The target is ANL27, from Synechococcus elongatus: MTAREFLRDVRQFFPNAGLRNASPQKHAAYCAEHETFICYNLETQCWLIETAFDYIFENELTQAVSQMSTARRPRTLATV

The starting binder is an antibody Fv, with heavy and light variable domains: VH: EVQLQQSGAELVKPGASVKLSCTASGFTITDVQMHWVKQRPEQGLEWIGRIDPGNGNTKYDPKFQGKATITADTSSNAAYLQLSSLTSEDTAVYFCARLESKIAYWGQGTLVTVSS VL: DIVLTQSPASLAVSLGQRATISCRASESLEGFEFPPMHWYQQKPGQPPKLLIYRASTLASGIPTRFSGSGSRTDFTLTINPVEADDVATYYCQQIRGQRVAFGGGTKLEIK

Predicted structure:
């Protein structure tokens, strides 16, 4: 997964997310609208979502987003 | 000013149930997660669980599954802890708390005494 | 589930000396930039008070004689110099997956 692919996937849920500095082993993004950090660890193939309330680890981004608190969760594409 | 105001002390009999309240001011509970914590006399802190008031979803420590029920009422800006089938092991101070990555707010605690 | 093991269970330190309290997590703690490890002070009859958040950042109004360090599984709260007002029980705390864990606590006394 490249940084470009990572950001595209993140932006499905967090359209205004931007890339952040990360290590060679992970990609990271931040969305100010939701006060949310999103990381993908390339070695463990695991997603991290971090907010003021949550440190969520999941193998799939959709699962990680679904576990977010209501106060930080983005609106899903289900409204399409 | 952020405050968590808890209900008063309870003296209850074994086998009964009790419902404790925690009313928030200075913020709206649907903007946060609300936690409950137990502390037995002269003992450590034990996390009971939390609620997401925006959707009513809860998580509990396995020790409190079946013992504790956490609810919220968004119209009164309050969270509640119900304890069932009370025993002497339930005698403790119960705190509500807003526990976050950079801040923490705690209620004053509610003493529950289960008398034999 | 993450278990937090604090040591020592109790500690007696002379005024003006250094107190060191350890917290060990059963699994490595990760966050975006900082570990999700927090430290609390609790005096009898009071709720806990946040001292340190995200392993090393002082909470508002906390004196600089309190400091925190550590990463992954090993975390330390340091009080230097110890003052009489520091007599309390100290807890480490972690948040992961919307769950919270507390350490068993460390009682600090003046000897």
């Amino acid at each position: 997964m490249t940084a470009r692919e990572f950001l595209r996937d993140v932006r499905q849920f967090f359209p205004n997310a931007g890339l952040r500095n990360a290590s060679p082993q992970k990609h990271a993004a931040y969305c100010a609208e939701h006060e949310t950090f999103i990381c993908y660890n390339l070695e463990t193939q695991c997603w991290l979502i971090e907010t003021a309330f949550d440190y969520i680890f999941e193998n799939e981004l959709t699962q990680a987003v679904s576990q977010m608190s209501t106060a930080r969760r983005p609106r899903t594409l289900a409204t399409v | 000013e952020v405050q968590l105001q808890q209900s008063g002390a309870e003296l209850v009999k074994p086998g009964a149930s009790v419902k404790l309240s925690c009313t928030a001011s200075g913020f709206t509970i649907t903007d946060v997660q609300m936690h409950w914590v137990k502390q037995r006399p002269e003992q450590g802190l034990e996390w009971i669980g939390r609620i997401d008031p925006g959707n009513g979803n809860t998580k509990y420590d396995p020790k409190f599954q079946g013992k504790a029920t956490i609810t919220a009422d968004t119209s009164s800006n309050a969270a509640y802890l119900q304890l069932s089938s009370l025993t002497s092991e339930d005698t403790a101070v119960y705190f509500c708390a807003r526990l976050e990555s950079k801040i923490a707010y705690w209620g004053q605690g509610t003493l529950v005494t289960v008398s034999s | 589930d993450i278990v937090l093991t604090q040591s020592p269970a109790s500690l007696a330190v002379s005024l003006g000396q250094r107190a060191t309290i350890s917290c060990r997590a059963s699994e490595s703690l990760e966050g975006f930039e900082f570990p999700p490890m927090h430290w609390y002070q609790q005096k009898p009859g009071q709720p806990p008070k946040l001292l340190i958040y995200r392993a090393s950042t002082l909470a508002s109004g906390i004196p600089t004689r309190f400091s925190g360090s550590g990463s992954r599984t090993d975390f330390t709260l340091t009080i230097n110099p110890v003052e009489a007002d520091d007599v309390a029980t100290y807890y480490c705390q972690q948040i992961r997956g919307q769950r919270v864990a507390f350490g068993g606590g460390t009682k600090l006394e003046i000897k």

The site centers on the target's stretch from E50 to E58, part strand and part loop, where acidic residues mix with the aromatic F53, Y55 and F57. At the start, light CDR-L3 lies along this stretch, and CDR-L1 reaches over to target A28, F37 and C39. The heavy chain meets target A52, F53, S69 and T70.

Numbering runs sequentially along each chain. Binder residues are labeled heavy or light, and all others belong to the target. Each candidate is built on and compared with the template, the best design so far. All structures and outcomes here are model predictions, untested by experiment.

The first candidate combines heavy Q33H with light P36N/G97N/Q98S, and is predicted to be strongly affinity-enhancing. Light G97 offered only a backbone hydrogen bond to Y55. Asparagine keeps it and adds bonds to D54, E58 and the F57 backbone. Light S98 gives up glutamine's reach to Q67 but holds D54 through both side chain and backbone. Light N36 rests against Y55 as proline did, while heavy H33 keeps S69 and lets go of F53. Elsewhere, heavy K59 bonds to Q67 and light E33 engages F37 and E50. The richer CDR-L3 network is a plausible cause, though no mutation is isolated. This becomes the template.

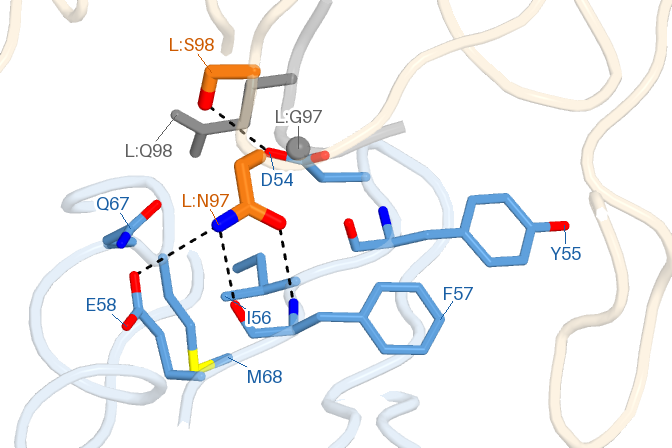
Light G97N/Q98S by target D54 to E58 and Q67, with old side chains in gray, new ones in orange and target residues in blue. In every panel, a dashed line is a polar contact in that particular model; the description keeps to bonds found in a majority of the models.

Heavy T30A/N55K/E100F/S101W comes out worse than the template in the model. The new CDR-H3 aromatics add contact, heavy F100 with A52 and heavy W101 with T51, and heavy position 30 stays peripheral. But heavy K55 trades a hydrogen bond to T70 for a spot near R73, putting positive charges together, and light E33 and F34 lose their backbone bonds to E50. Those costs may outweigh the added packing.

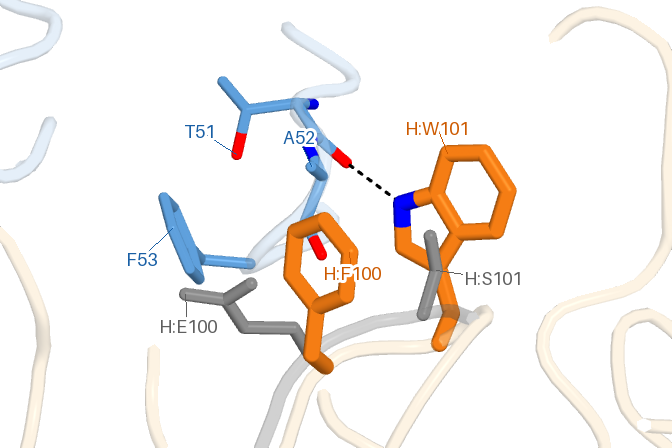
Heavy E100F/S101W with target T51, A52 and F53.

After light N36F, predicted binding deteriorates. Asparagine sat against Y55, and phenylalanine reaches F57 as well, an attractive aromatic pairing. Yet light E33 loses its salt bridge to R20, and both light E33 and F34 lose their backbone bonds to E50. The ring appears to gain its contact by disturbing the rest of CDR-L1.

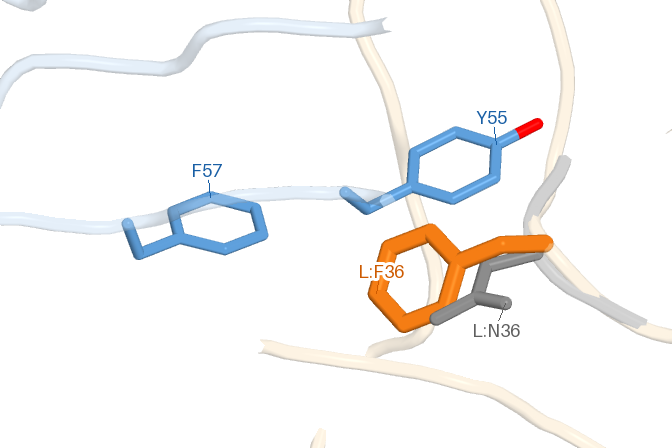
Light N36F with target Y55 and F57.

With heavy S101A, the complex is expected to form about as readily as before. This CDR-H3 residue bonds to A52 backbone to backbone, which alanine does equally well while adding a little packing. The serine hydroxyl seems dispensable, but with no clear gain the template stays.

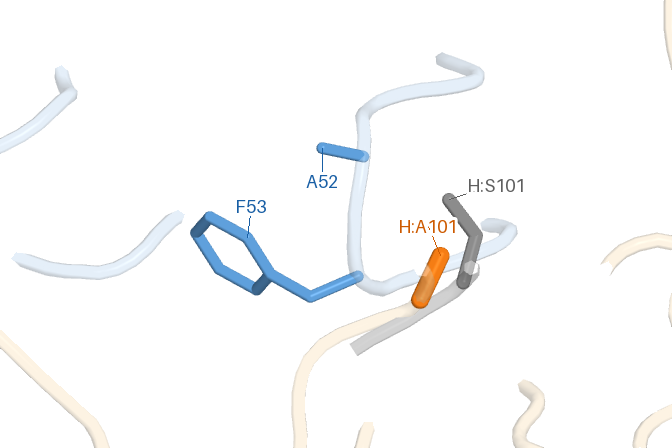
Heavy S101A beside target A52 and F53.

Light R54I brings a predicted loss in affinity. This CDR-L2 arginine only grazed Y55, whereas isoleucine settles against A52. Meanwhile, light E33 loses its salt bridge to R20, which light F32 now contacts. The lost ion pair may be the cost, as may removing a positive charge near an acidic stretch of the target.

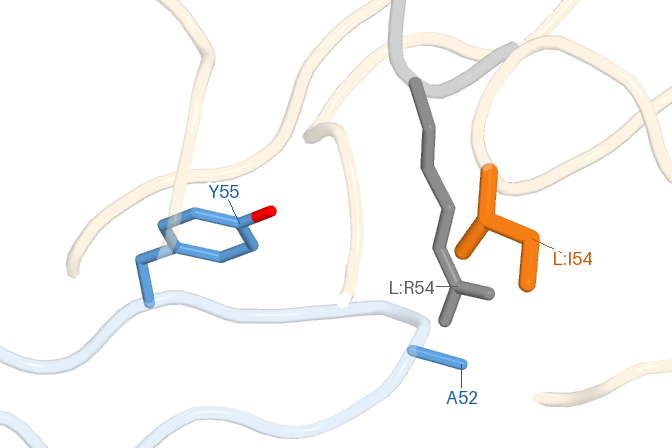
Light R54I with target A52 and Y55.

Heavy H33L/E100W with light F32R/I95L is classed by the model as strongly affinity-reducing. The leucines keep their predecessors' contacts, and heavy W100 adds a bond to the A52 backbone. The big change is at light 32, where phenylalanine lay against A28, F37 and C39. Arginine leaves that hydrophobic patch for N41, C46 and L48, and the salt bridge from light E33 to R20 disappears. The vacated patch is the likeliest culprit.

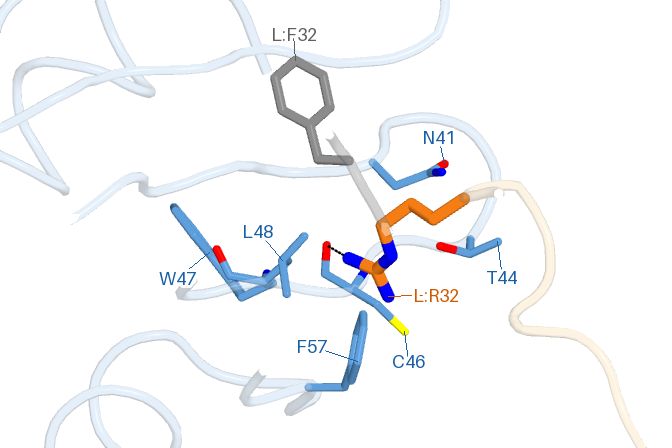
Light F32R near target N41, C46 and L48, with the old binder laid onto the new pose.

Against the template, heavy D52L/G54N with light G31S/S98K is predicted to be far worse. The model cannot place this binder reliably, so only the old contacts offer clues. Leucine cannot make the hydrogen bonds that heavy D52 made to T70, and lysine is much longer than the light serine that fitted against D54. Both glycines also gain side chains close to the target. Any of these could contribute.

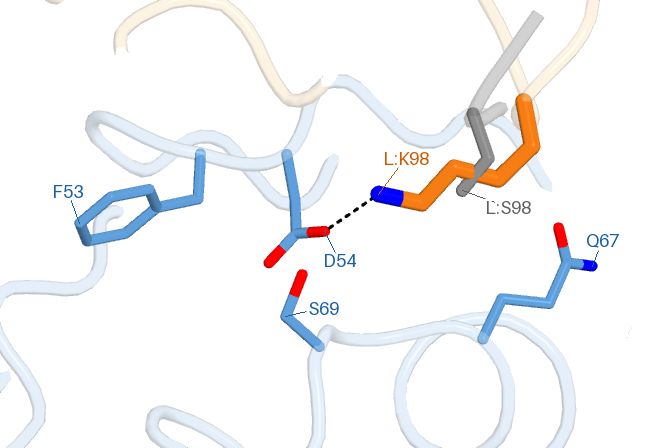
Light S98K with target F53, D54, Q67 and S69.

Modelled binding improves with heavy S101G. Glycine actually gives up serine's backbone bond to A52 and hardly contacts it. The gains lie in the other chain: light L29 meets F57, light I95 meets Y55, and light N97 bonds to Q67. Since alanine kept the A52 bond and changed little, glycine's flexibility may be what lets the light chain settle more closely. This candidate is the new template.

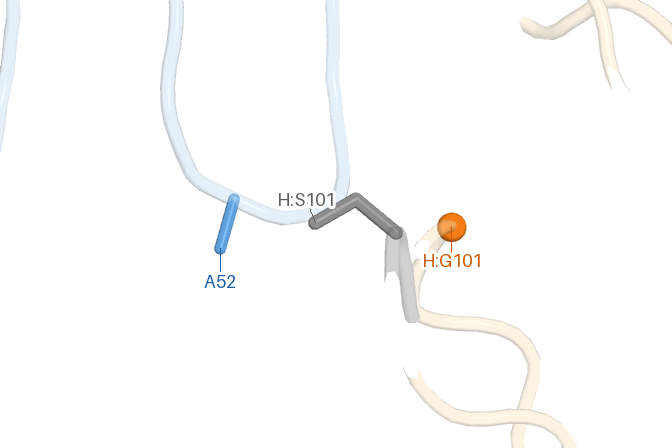
Heavy S101G next to target A52.

If the binder takes heavy G101S/I103R and light P35E/M37L, the complex is expected to form less readily. Serine restores the A52 bond, while light L29 and I95 lose their new contacts, consistent with a trade-off between the chains. Light E35 also drops proline's backbone bond to Y55, and light N97 loses E58. Heavy 103 and light 37 make no lasting contact before or after.

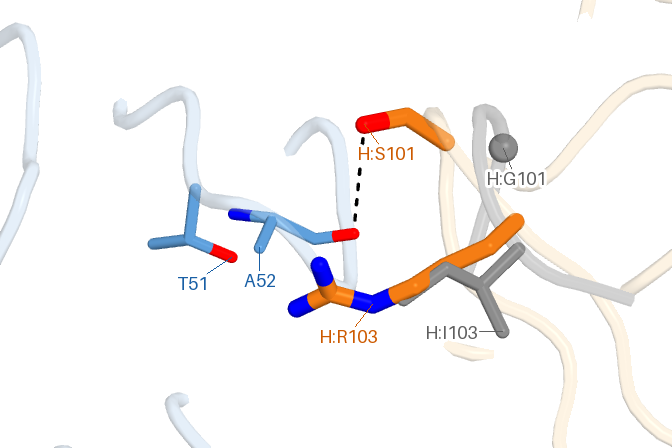
Heavy G101S/I103R near target T51 and A52.

Heavy D52G with light E30G/F32S/F34L shows a large predicted loss in affinity. The pose shifts, and heavy D52's bonds to T70 vanish, along with that of heavy N55. Light S32 bonds to E50 but leaves the hydrophobic patch, light L34 lacks the old ring's contact with F37, and light G30 loses an already faint contact. Weakening both ends of the interface probably explains the drop.

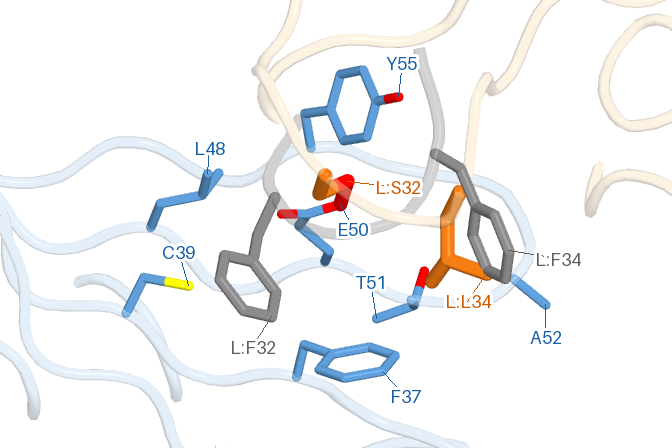
Light F32S/F34L with target F37, C39, E50, T51 and Y55.

The prediction for heavy D52Y/L99Y with light I95H/N97E is strongly affinity-reducing. No dependable pose emerges. Light N97 was the hub of the CDR-L3 network, and glutamate would put a negative charge near D54 and E58 while removing a side-chain hydrogen bond donor. Light I95 had nestled against D54 and Y55, and the tyrosines add bulk near T70 and F53. The blame cannot be divided among them.

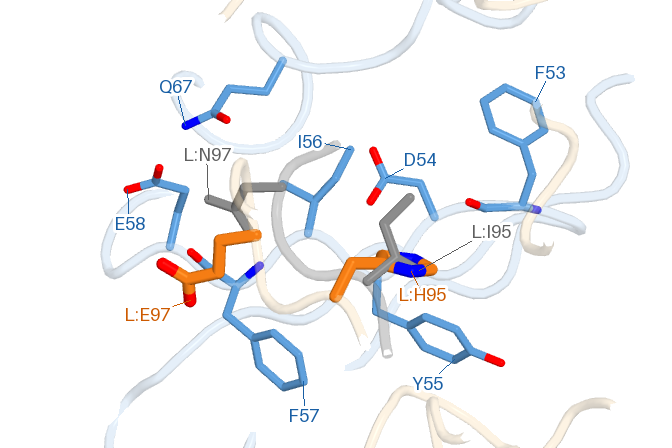
Light I95H/N97E against target F53 to E58 and Q67, with the variant laid onto the template's pose.

Heavy D52E computes as worse than the template. Glutamate keeps the charge and even forms a salt bridge with R73, but it abandons aspartate's bonds to the side chain and backbone of T70. Heavy N55 loses T70 too, and light L29 and I95 slip off F57 and Y55. This single change suggests that aspartate's short reach matters more than charge alone.

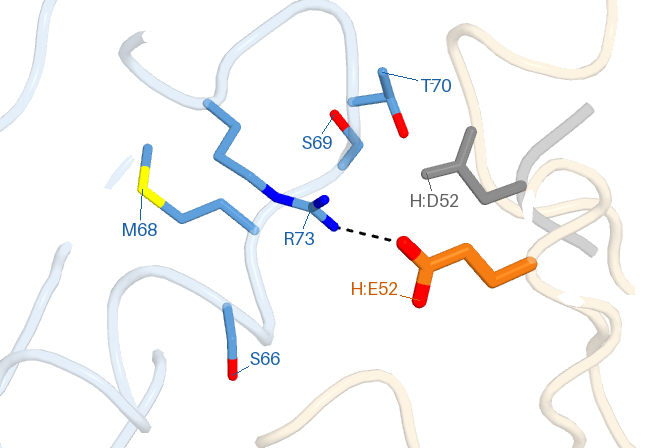
Heavy D52E with target S69, T70 and R73.

Predicted binding deteriorates sharply after heavy L99V with light N36D/I95D/R96Q. The model finds no convincing arrangement for the complex. In the template, light N36 and I95 touch Y55, light R96 lies against F57, and heavy L99 just brushes F53. Adding aspartates and removing an arginine makes the binder more negative opposite E50, D54 and E58, so repulsion is a reasonable guess.

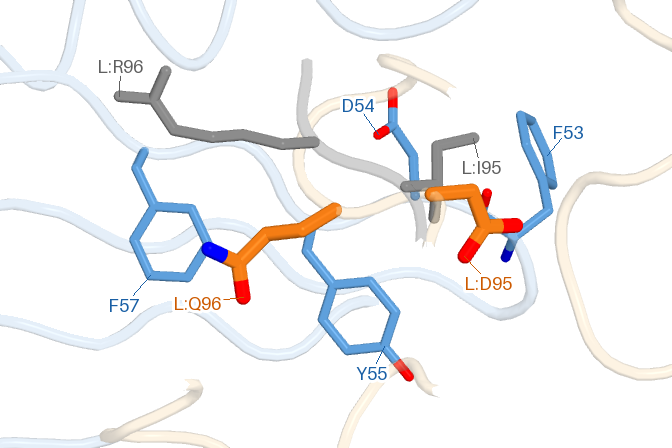
Light I95D/R96Q near target D54, Y55 and F57, with the variant laid onto the template's pose.

With heavy E100R, the complex should form less readily, according to the model. Arginine lies against F53 as glutamate did, but brings its positive charge close to R72. The light chain's contacts gained with heavy S101G also disappear. Repulsion from R72 may nudge the binder out of its closer fit.

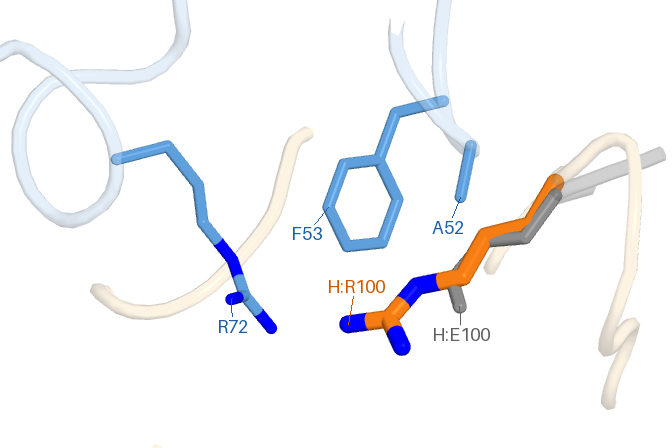
Heavy E100R with target A52, F53 and R72.

Light F32A produces a large drop in predicted affinity. The ring spanned A22, A28, F37 and C39, with the residue's backbone bonded to E50, whereas alanine touches only Y55. Even light N97, in another loop, loses its bonds to E58 and Q67. As a lone mutation, this is the clearest evidence that light F32 anchors the interface.

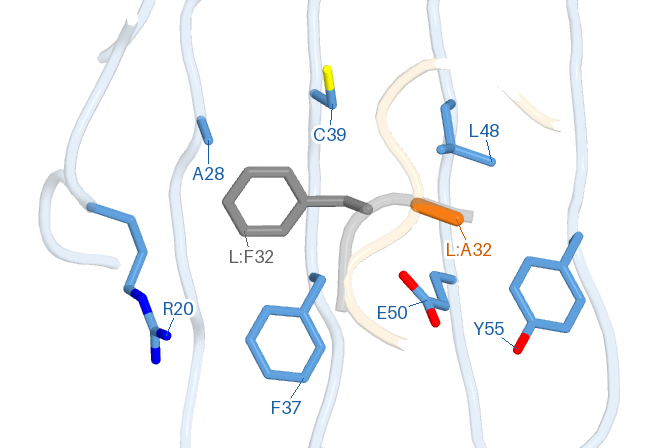
Light F32A with target A28, F37, C39, E50 and Y55.

Heavy D52Y with light G31Y/F32W/R96Q is predicted to be strongly affinity-reducing. Its pose is too uncertain to read new contacts from. The mutations replace the aspartate that holds T70 and the arginine against F57, and enlarge neighboring CDR-L1 residues. Crowding is plausible, but with so much changed, tryptophan at light 32 cannot be judged alone.

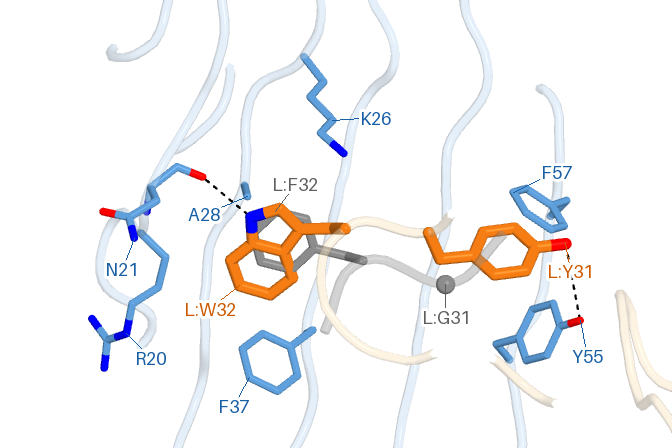
Light G31Y/F32W near target R20, A28, F37, Y55 and F57.

The best design overall carries heavy Q33H/S101G and light P36N/G97N/Q98S. It is predicted to bind far better than the starting antibody, with a confidently modelled interface.

Its sequence is: VH: EVQLQQSGAELVKPGASVKLSCTASGFTITDVHMHWVKQRPEQGLEWIGRIDPGNGNTKYDPKFQGKATITADTSSNAAYLQLSSLTSEDTAVYFCARLEGKIAYWGQGTLVTVSS VL: DIVLTQSPASLAVSLGQRATISCRASESLEGFEFPNMHWYQQKPGQPPKLLIYRASTLASGIPTRFSGSGSRTDFTLTINPVEADDVATYYCQQIRNSRVAFGGGTKLEIK

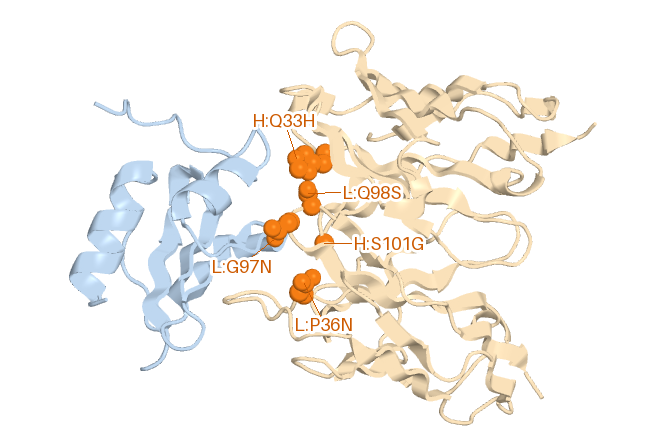
The final complex, with the target in pale blue, the binder in pale orange and side chains that differ from the start as orange spheres.

For this target, the predictions favor a light chain that pairs a hydrophobic anchor with hydrogen bonds along the central stretch. The anchor is phenylalanine at light 32, against A22, A28, F37 and C39. Beside it, light E33 pairs with R20, and the CDR-L1 backbone bonds to E50 and Y55. In CDR-L3, the favored combination is neutral, polar light N97 and S98, which between them engage D54 to E58 and Q67, while light I95 and R96 cover Y55 and F57. The heavy chain does best with a short aspartate at 52 to hold T70, supported by heavy N55, and with glycine at 101.

The predictions argue against shrinking light F32, lengthening heavy D52, placing a bulky ring at light 36 or swapping light R54 for isoleucine. They also disfavor positive charge near R72 and, less certainly, near R73, as well as added acids facing D54 and E58. A new contact here is worth little if it loosens the ones already holding the binder in place.